The target was a Crp/Fnr family transcriptional regulator.

Target sequence: MEQSNYLKRIKDYVTPSFGLNSYLNYILQDRHFKKKETIDVSDPYFTTLLFIRTGTLRLYTVQDEEETTILFRQSNQFMLPLYMLSSYIGKEIYVEFLEDSTLTGYRDKHTNNLYKLFPEYRELISQLYQHLLAELIMHATALARLSASARFNHLMQIWPGLFNLCDLKPIANYLGIHPKVLSRLRSQALKK

Starting minibinder: MSDEIRKEIDEVLKEINTALDDLNAIMFGSSSSDGDDELDEEIEEAIKEIIKLIFRLRDLVKRA

Computed backbone of the complex, before any changes:
Amino acid sequence: MEQSNYLKRIKDYVTPSFGLNSYLNYILQDRHFKKKETIDVSDPYFTTLLFIRTGTLRLYTVQDEEETTILFRQSNQFMLPLYMLSSYIGKEIYVEFLEDSTLTGYRDKHTNNLYKLFPEYRELISQLYQHLLAELIMHATALARLSASARFNHLMQIWPGLFNLCDLKPIANYLGIHPKVLSRLRSQALKK
Amino acid sequence: MSDEIRKEIDEVLKEINTALDDLNAIMFGSSSSDGDDELDEEIEEAIKEIIKLIFRLRDLVKRA
């Protein structure tokens, strides 16, 4: 029963049947990734619901050689299939692992059975999409309505450790702040 | 930022809220449905439109 974290987190969203628990225990596999490893989200591994057992990653786009960091994911978070996001925004999307990471997932051949046999699995996916959309909307709204200092302070409050894992430039891009401004804000926060 | 960019940002935020209301209506208006592929496609298209609006908003803020 070494898959308990994946199954434990499902309970935050739905009540899994015995059948769903048993099926997931049968199909779930771990995969390890190295720090700095970069993968296109069209890779077949990223076509199913993933769980970050340990580690940290970011999702980013590239257009005209400019990176835009979309989101970060860390330990104990689910990661929805991301290949459709690329087609929706019309840009290539990559995952970069910010530290050595272990993800738990299943092979795409099991996806039809999960949807067909377990109504609570469909509900889980629906709730995860609602949470993702809420996160993306809140972030975009913060970019539109809040000051640079307010956006920085919020990130420092909820995830101070990110600044030890990720280079400053991707974080500055995520916050919509010039790297020099972010460097100054971080320096000021450390002196306090 | 210019008044024109601010107005465009406000319009996109309004469109996002409308799209969320539409998505909620689709999802909860068919809550008794269990496996309709046409409904799943309609939900997927609604999510697509919301994501496009979110990235349009990010682009507008970037220009400001």

Every structure and binding outcome described here was computed, not measured.

The first step mutated the binder's second helix with Ile47Val and Ile51Val. Ile47 had packed on target Tyr129 and Leu133, and Ile51 on target Leu85 and Tyr88. Modeling suggested that the binder roughly retained its affinity. Val51 kept its partners while Val47 lost Tyr129, so smaller hydrophobic side chains seemed adequate. The starting design remained the incumbent, the best so far.

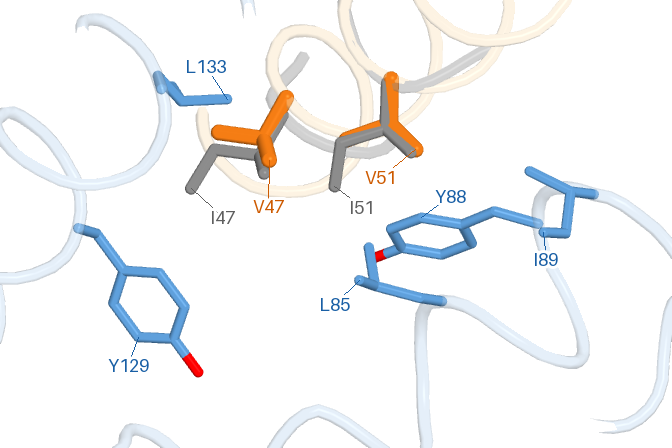
Ile47Val and Ile51Val are shown with old side chains in gray, new ones in orange, and target Leu85, Tyr88, Ile89, Tyr129 and Leu133 in blue. Dashes in these pictures mark polar contacts in a single prediction; only those that persist from model to model count as bonds in the text.

Phe55Leu and Arg58Gln lay farther along that helix. Phe55 had touched target Ile70 and Ile89, while Arg58 packed on target Leu143 and hydrogen-bonded to the Thr69 backbone. Carrying both, the binder was predicted to be far stronger, and it became the incumbent.

The pose shifted. Leu55 met target Thr61 and Thr68, and Gln58 packed on target Thr68, Leu143 and Tyr174 while hydrogen-bonding to the backbones of Thr69, Asn173 and Tyr174. Glutamine's amide both donates and accepts hydrogen bonds, which probably suited this exposed backbone, although neither mutation was tested alone. In the first helix, binder Ile9 and Leu13 reached target Ala144, and binder Asp10 lost its salt bridge to target Arg145.

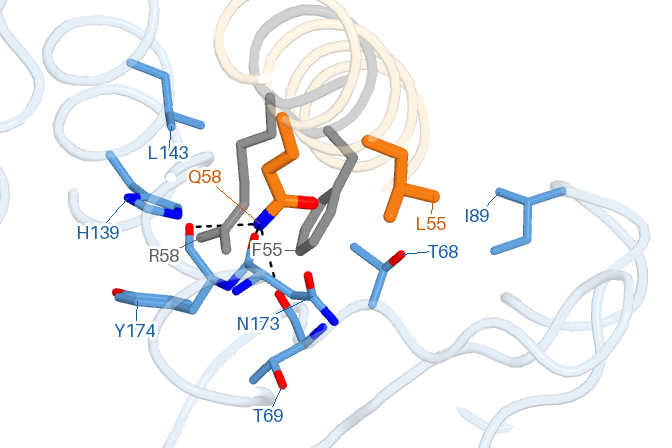
Phe55Leu and Arg58Gln are shown near target Thr68, Thr69, Ile89, Leu143, Asn173 and Tyr174, with the old binder laid onto the new pose.

Asp40Leu and Ala46Leu, also in the second helix, replaced a salt bridge to target Arg122 and a small side chain against target Leu133. Introduced into the incumbent, they produced a predicted gain in binding and were carried forward. Leu40 packed on target Tyr115, Ile125 and Ser126, and Leu46 stayed on Leu133. Burying more nonpolar surface plausibly outweighed losing the salt bridge and binder Glu49's hydrogen bond to target Tyr88, though the credit could not be divided.

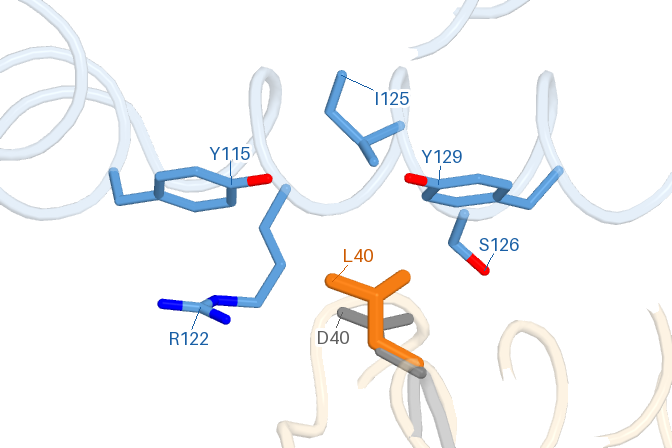
Asp40Leu is shown with target Tyr115, Arg122, Ile125, Ser126 and Tyr129.

Gly29Lys changed a first-helix residue with no lasting target contact, and Ile54Val shortened one resting on target Leu136, His139 and Ala140. The pair was predicted to be neutral and was not kept. Lys29 found no partner, Val54 lost Leu136, and binder Ser30 gained a hydrogen bond to target Gln130.

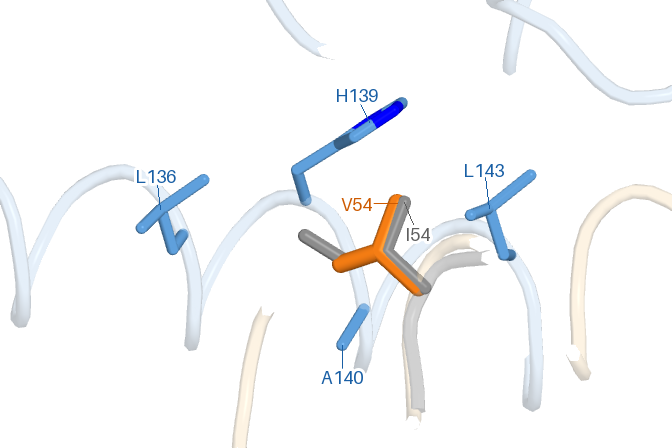
Ile54Val is shown with target Leu136, His139, Ala140 and Leu143.

Ile54Val was then paired with Ser32Thr, at a loop position that did not engage the target. What this did in the model, basically, was leave binding as it was, and the incumbent stayed. Thr32 remained free and Val54 again held only target His139 and Ala140, suggesting that its reach to Leu136 was dispensable.

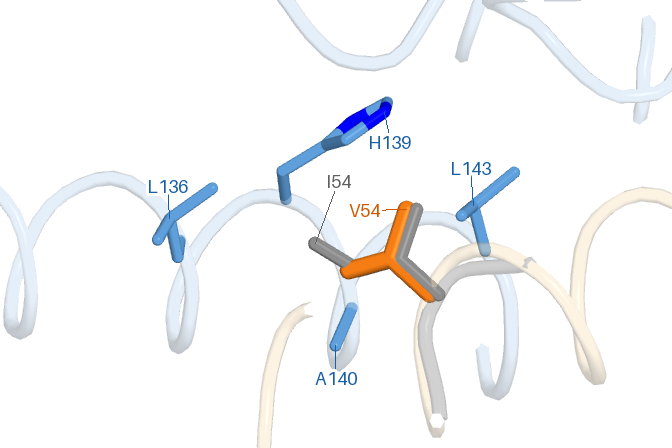
Ile54Val is shown beside target Leu136, His139, Ala140 and Leu143.

The next step combined Ile9Gly and Ile47Val. Ile9 had packed on target Ala144, and Ile47 on target Tyr129, Leu132 and Leu133. As modeled, the pair appeared to impair binding severely, and it was dropped. Gly9 made no stable contact, Val47 lost Tyr129, and binder Leu23, Gln58 and Lys62 lost contacts with target Gln130, Tyr174 and Ile177, respectively. Since Val47 had been tolerated earlier, glycine was the likelier cause: it removes a hydrophobic side chain and tends to destabilize helices.

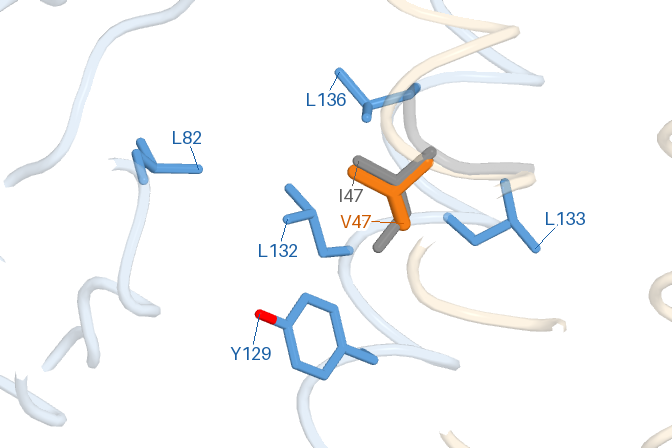
Ile47Val is shown with target Leu82, Tyr129, Leu132, Leu133 and Leu136.

Leu20Ala trimmed a first-helix residue lying on target Ile137, while Ser30Leu changed a loop residue with no steady partner. Modeling suggested that affinity was retained, and the incumbent stood. Ala20 still reached Ile137 and Leu30 gained no contact, so bulk seemed unnecessary at either position.

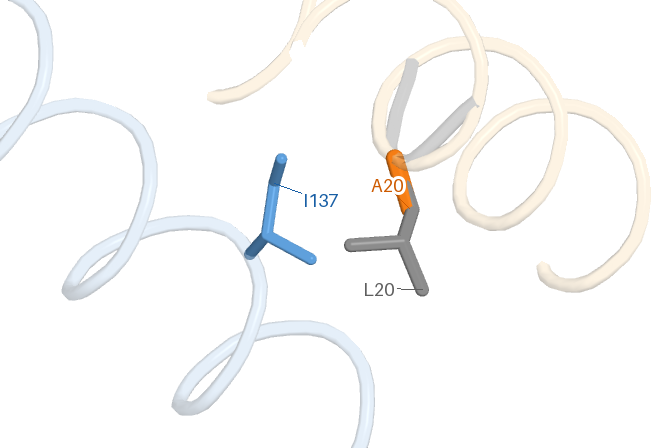
Leu20Ala is shown against target Ile137.

Leu20Ala, at the same contact with target Ile137, next accompanied Ser32Thr in the loop. This binder was predicted to be no different from the incumbent and was set aside. Ala20 again touched Ile137, with Thr32 unengaged. Binder Ala19 and Leu23 also covered Ile137 in the incumbent, perhaps explaining the tolerance.

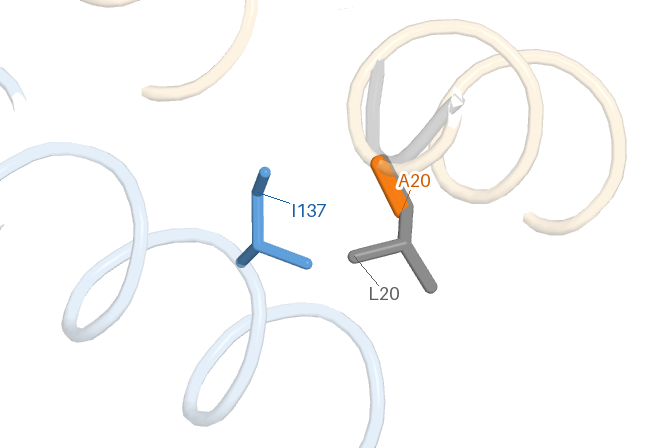
Leu20Ala is shown beside target Ile137.

Ser31Val and Ser32Thr altered adjacent loop residues, neither in regular contact with the target. They produced no net change in predicted binding and were not adopted. Neither new side chain settled on the target, which probably explained the indifference.

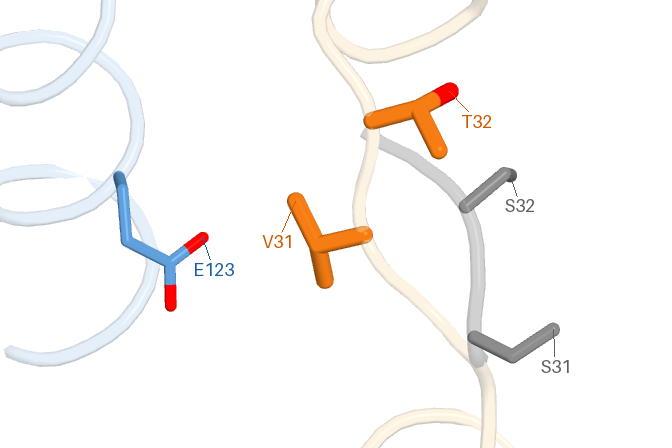
Ser31Val and Ser32Thr are shown with target Glu123, with the old binder laid onto the new pose.

Asp34Tyr changed a loop residue that grazed target Glu123, and Lys62Ser shortened one near the binder's C-terminus that lay on target Ile177 and His178. The pair was predicted to be neutral, leaving the incumbent in place. Tyr34 packed on Glu123, while Ser62 only brushed target Gly176. These peripheral changes may have been minor or may have canceled.

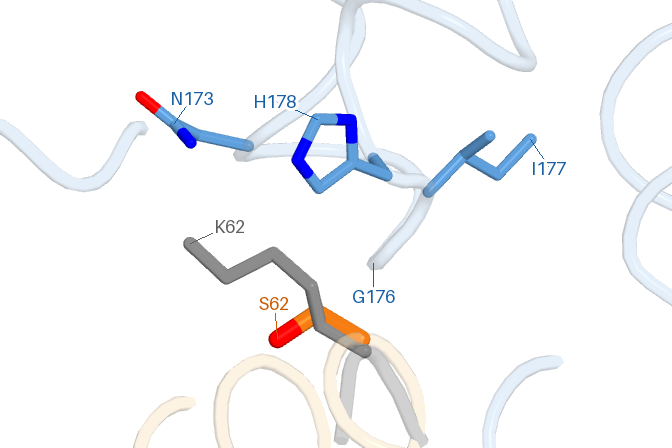
Lys62Ser is shown with target Asn173, Gly176, Ile177 and His178.

Ile16Asp and Lys52Glu placed an acid in each helix, where Ile16 had packed on target Ala140 and Lys52 on target Tyr88. What they did, basically, was sharply reduce predicted binding, and they were discarded. Asp16 hydrogen-bonded to target Thr141, and Glu52 touched target Tyr88 and Ile89. Stripping water from a carboxylate beside a nonpolar surface is costly, making Asp16 a plausible cause, but the charge reversal at position 52 could also have contributed.

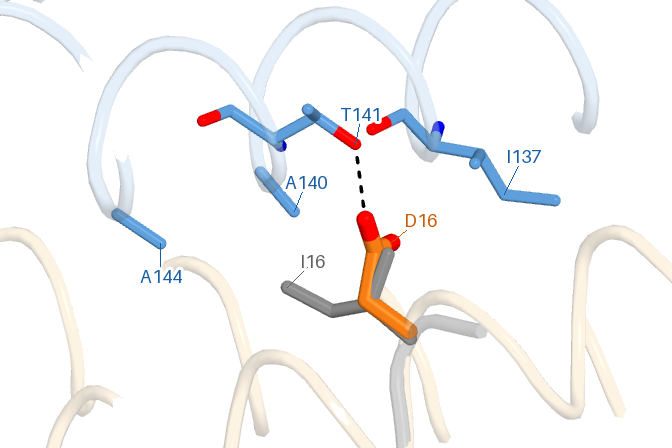
Ile16Asp is shown with target Ile137, Ala140, Thr141 and Ala144.

Asp34Lys and Asp36Gly removed loop acids that skimmed target Glu123 and Arg122, respectively. In the model they appeared to leave binding unaffected, and the incumbent held. Lys34 had no steady partner and Gly36 remained marginally near Arg122, suggesting that these charges contributed little.

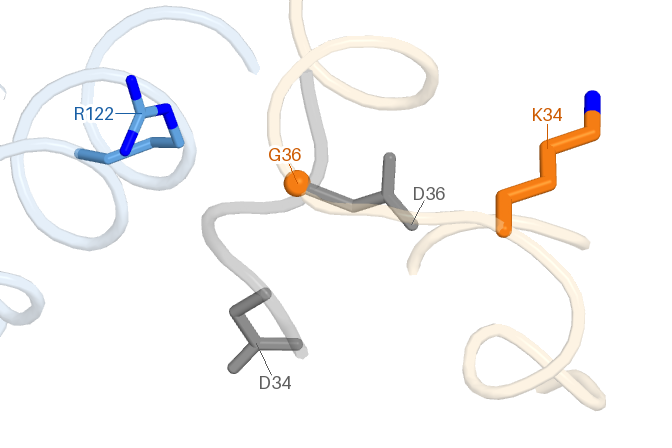
Asp34Lys and Asp36Gly are shown near target Arg122, with the old binder laid onto the new pose.

Ile47Val returned with Lys62Ala, trimming residues that touched target Tyr129, Leu132 and Leu133, and target Ile177 and His178, respectively. Modeling suggested that the binder kept its affinity, so the incumbent was unchanged. Val47 lost Tyr129, and Ala62 merely grazed target Gly176. This tolerance strengthened the case that Ile9Gly had driven the earlier loss.

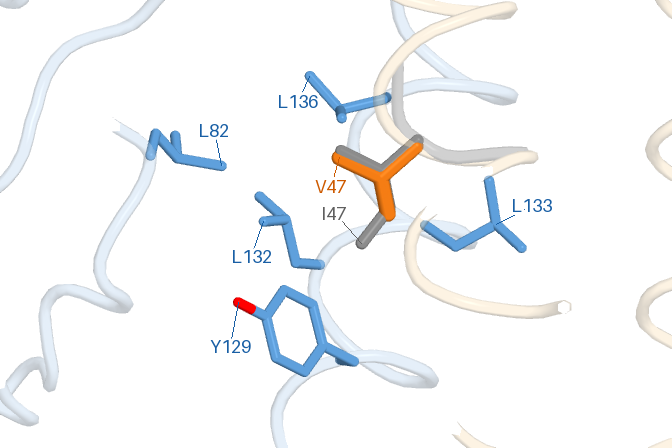
Ile47Val is shown among target Leu82, Tyr129, Leu132, Leu133 and Leu136.

Ile47Val was also combined with Lys62Glu, reversing the charge beside target Ile177 and His178. The binder was expected to be about as strong as the incumbent and was not retained. Val47 held target Leu132 and Leu133, and Glu62 touched His178. Position 62 apparently needed no particular charge.

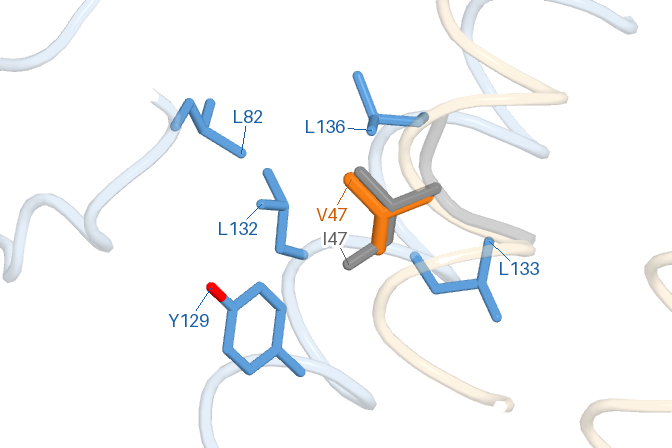
Ile47Val is shown near target Leu82, Tyr129, Leu132, Leu133 and Leu136.

Asp34Lys, at the glancing contact with target Glu123, came next with Lys48Ala, whose lysine had lain across target Leu85 and Tyr88. They produced no net change in predicted binding, and the incumbent remained. Lys34 hardly touched Glu123, and Ala48 kept only Tyr88. New contacts from binder Glu45 and Lys52 to Tyr88, and from binder Ile51 to target Ile89, may have compensated.

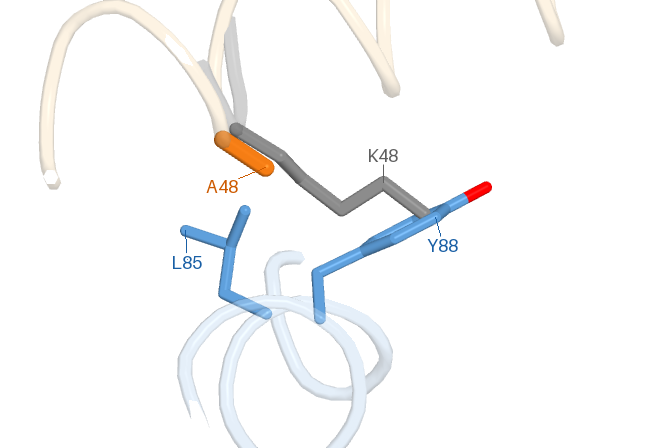
Lys48Ala is shown with target Leu85 and Tyr88.

Lys48Leu and Leu55Met replaced residues resting on target Leu85 and Tyr88, and on target Thr61 and Thr68, respectively. The pair was predicted to be neutral and was not carried forward. Leu48 kept the same partners, and the longer Met55 additionally reached target Ile70, Ile89 and Lys91, while binder Gln58 lost Thr68. Wider contact did not translate into a computed gain.

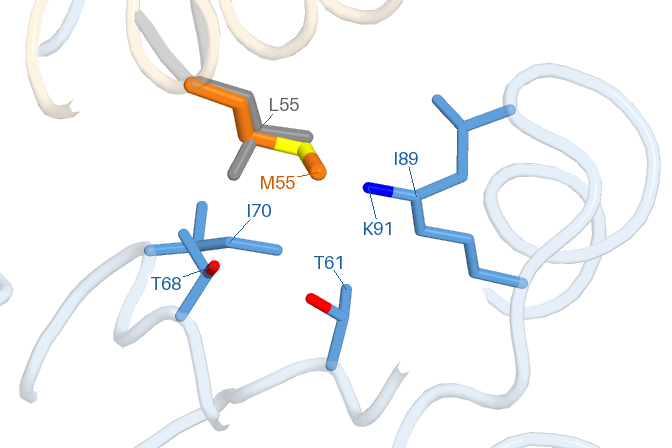
Leu55Met is shown with target Thr61, Thr68, Ile70, Ile89 and Lys91.

Asp36Ser changed the loop residue skimming target Arg122, and Ile47Phe enlarged the side chain on target Tyr129, Leu132 and Leu133. What they did, basically, was reduce predicted binding, so the incumbent stayed. Ser36 still grazed Arg122. Phe47 added target Leu85 and Leu136, but binder Lys48 lost Leu85 and binder Ile50 lost target Ala140. Because glycine had been tolerated at position 36, the likelier explanation was that the aromatic ring crowded a site suited to isoleucine or valine.

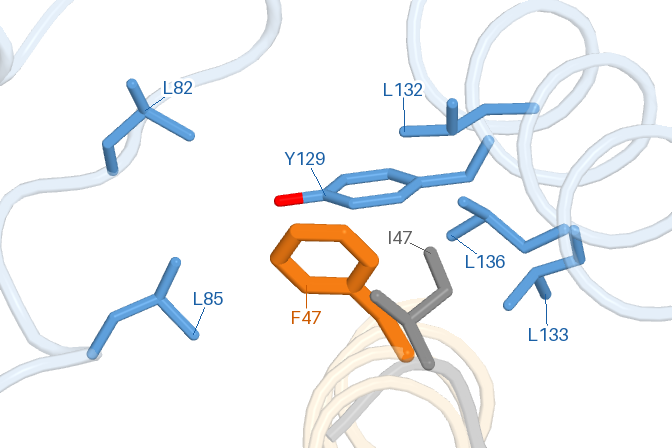
Ile47Phe is shown with target Leu82, Leu85, Tyr129, Leu132, Leu133 and Leu136.

The best design overall carried Asp40Leu, Ala46Leu, Phe55Leu and Arg58Gln. It was predicted to bind far better than the starting design, with a confidently modeled interface.

Final sequence: MSDEIRKEIDEVLKEINTALDDLNAIMFGSSSSDGDDELLEEIEELIKEIIKLILRLQDLVKRA

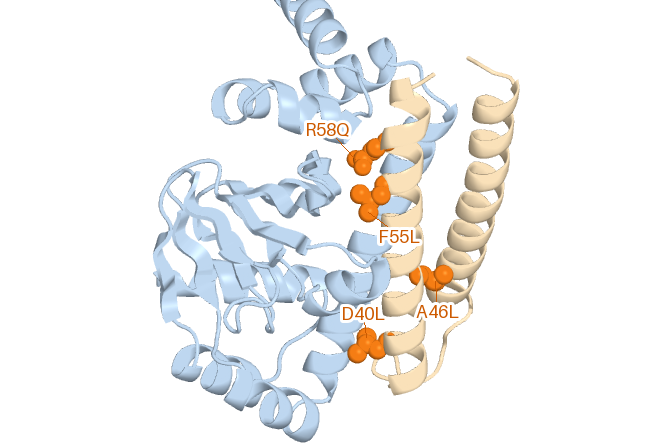
The final complex is shown with the target in pale blue, the binder in pale orange and the mutated side chains as orange spheres.

The predictions favored aliphatic side chains along the target helix running from Ile125 to Ala144. The binder's second helix supplied them at positions 40, 43, 46, 47, 50, 51, 54 and 57, and its first helix at 9, 13, 16, 20 and 23. Leucines at 40 and 46 were favored together, as were leucine at 55 and a glutamine at 58 that hydrogen-bonded to the backbone of target Thr69, Asn173 and Tyr174.

On the binder, valine sufficed at 47 and 54, alanine at 20, and methionine at 55, while the loop and positions 48 and 62 accepted varied side chains without benefit. The models argued against glycine at 9, an aromatic ring at 47, and acids at 16 and 52 together, although each warning came from paired mutations.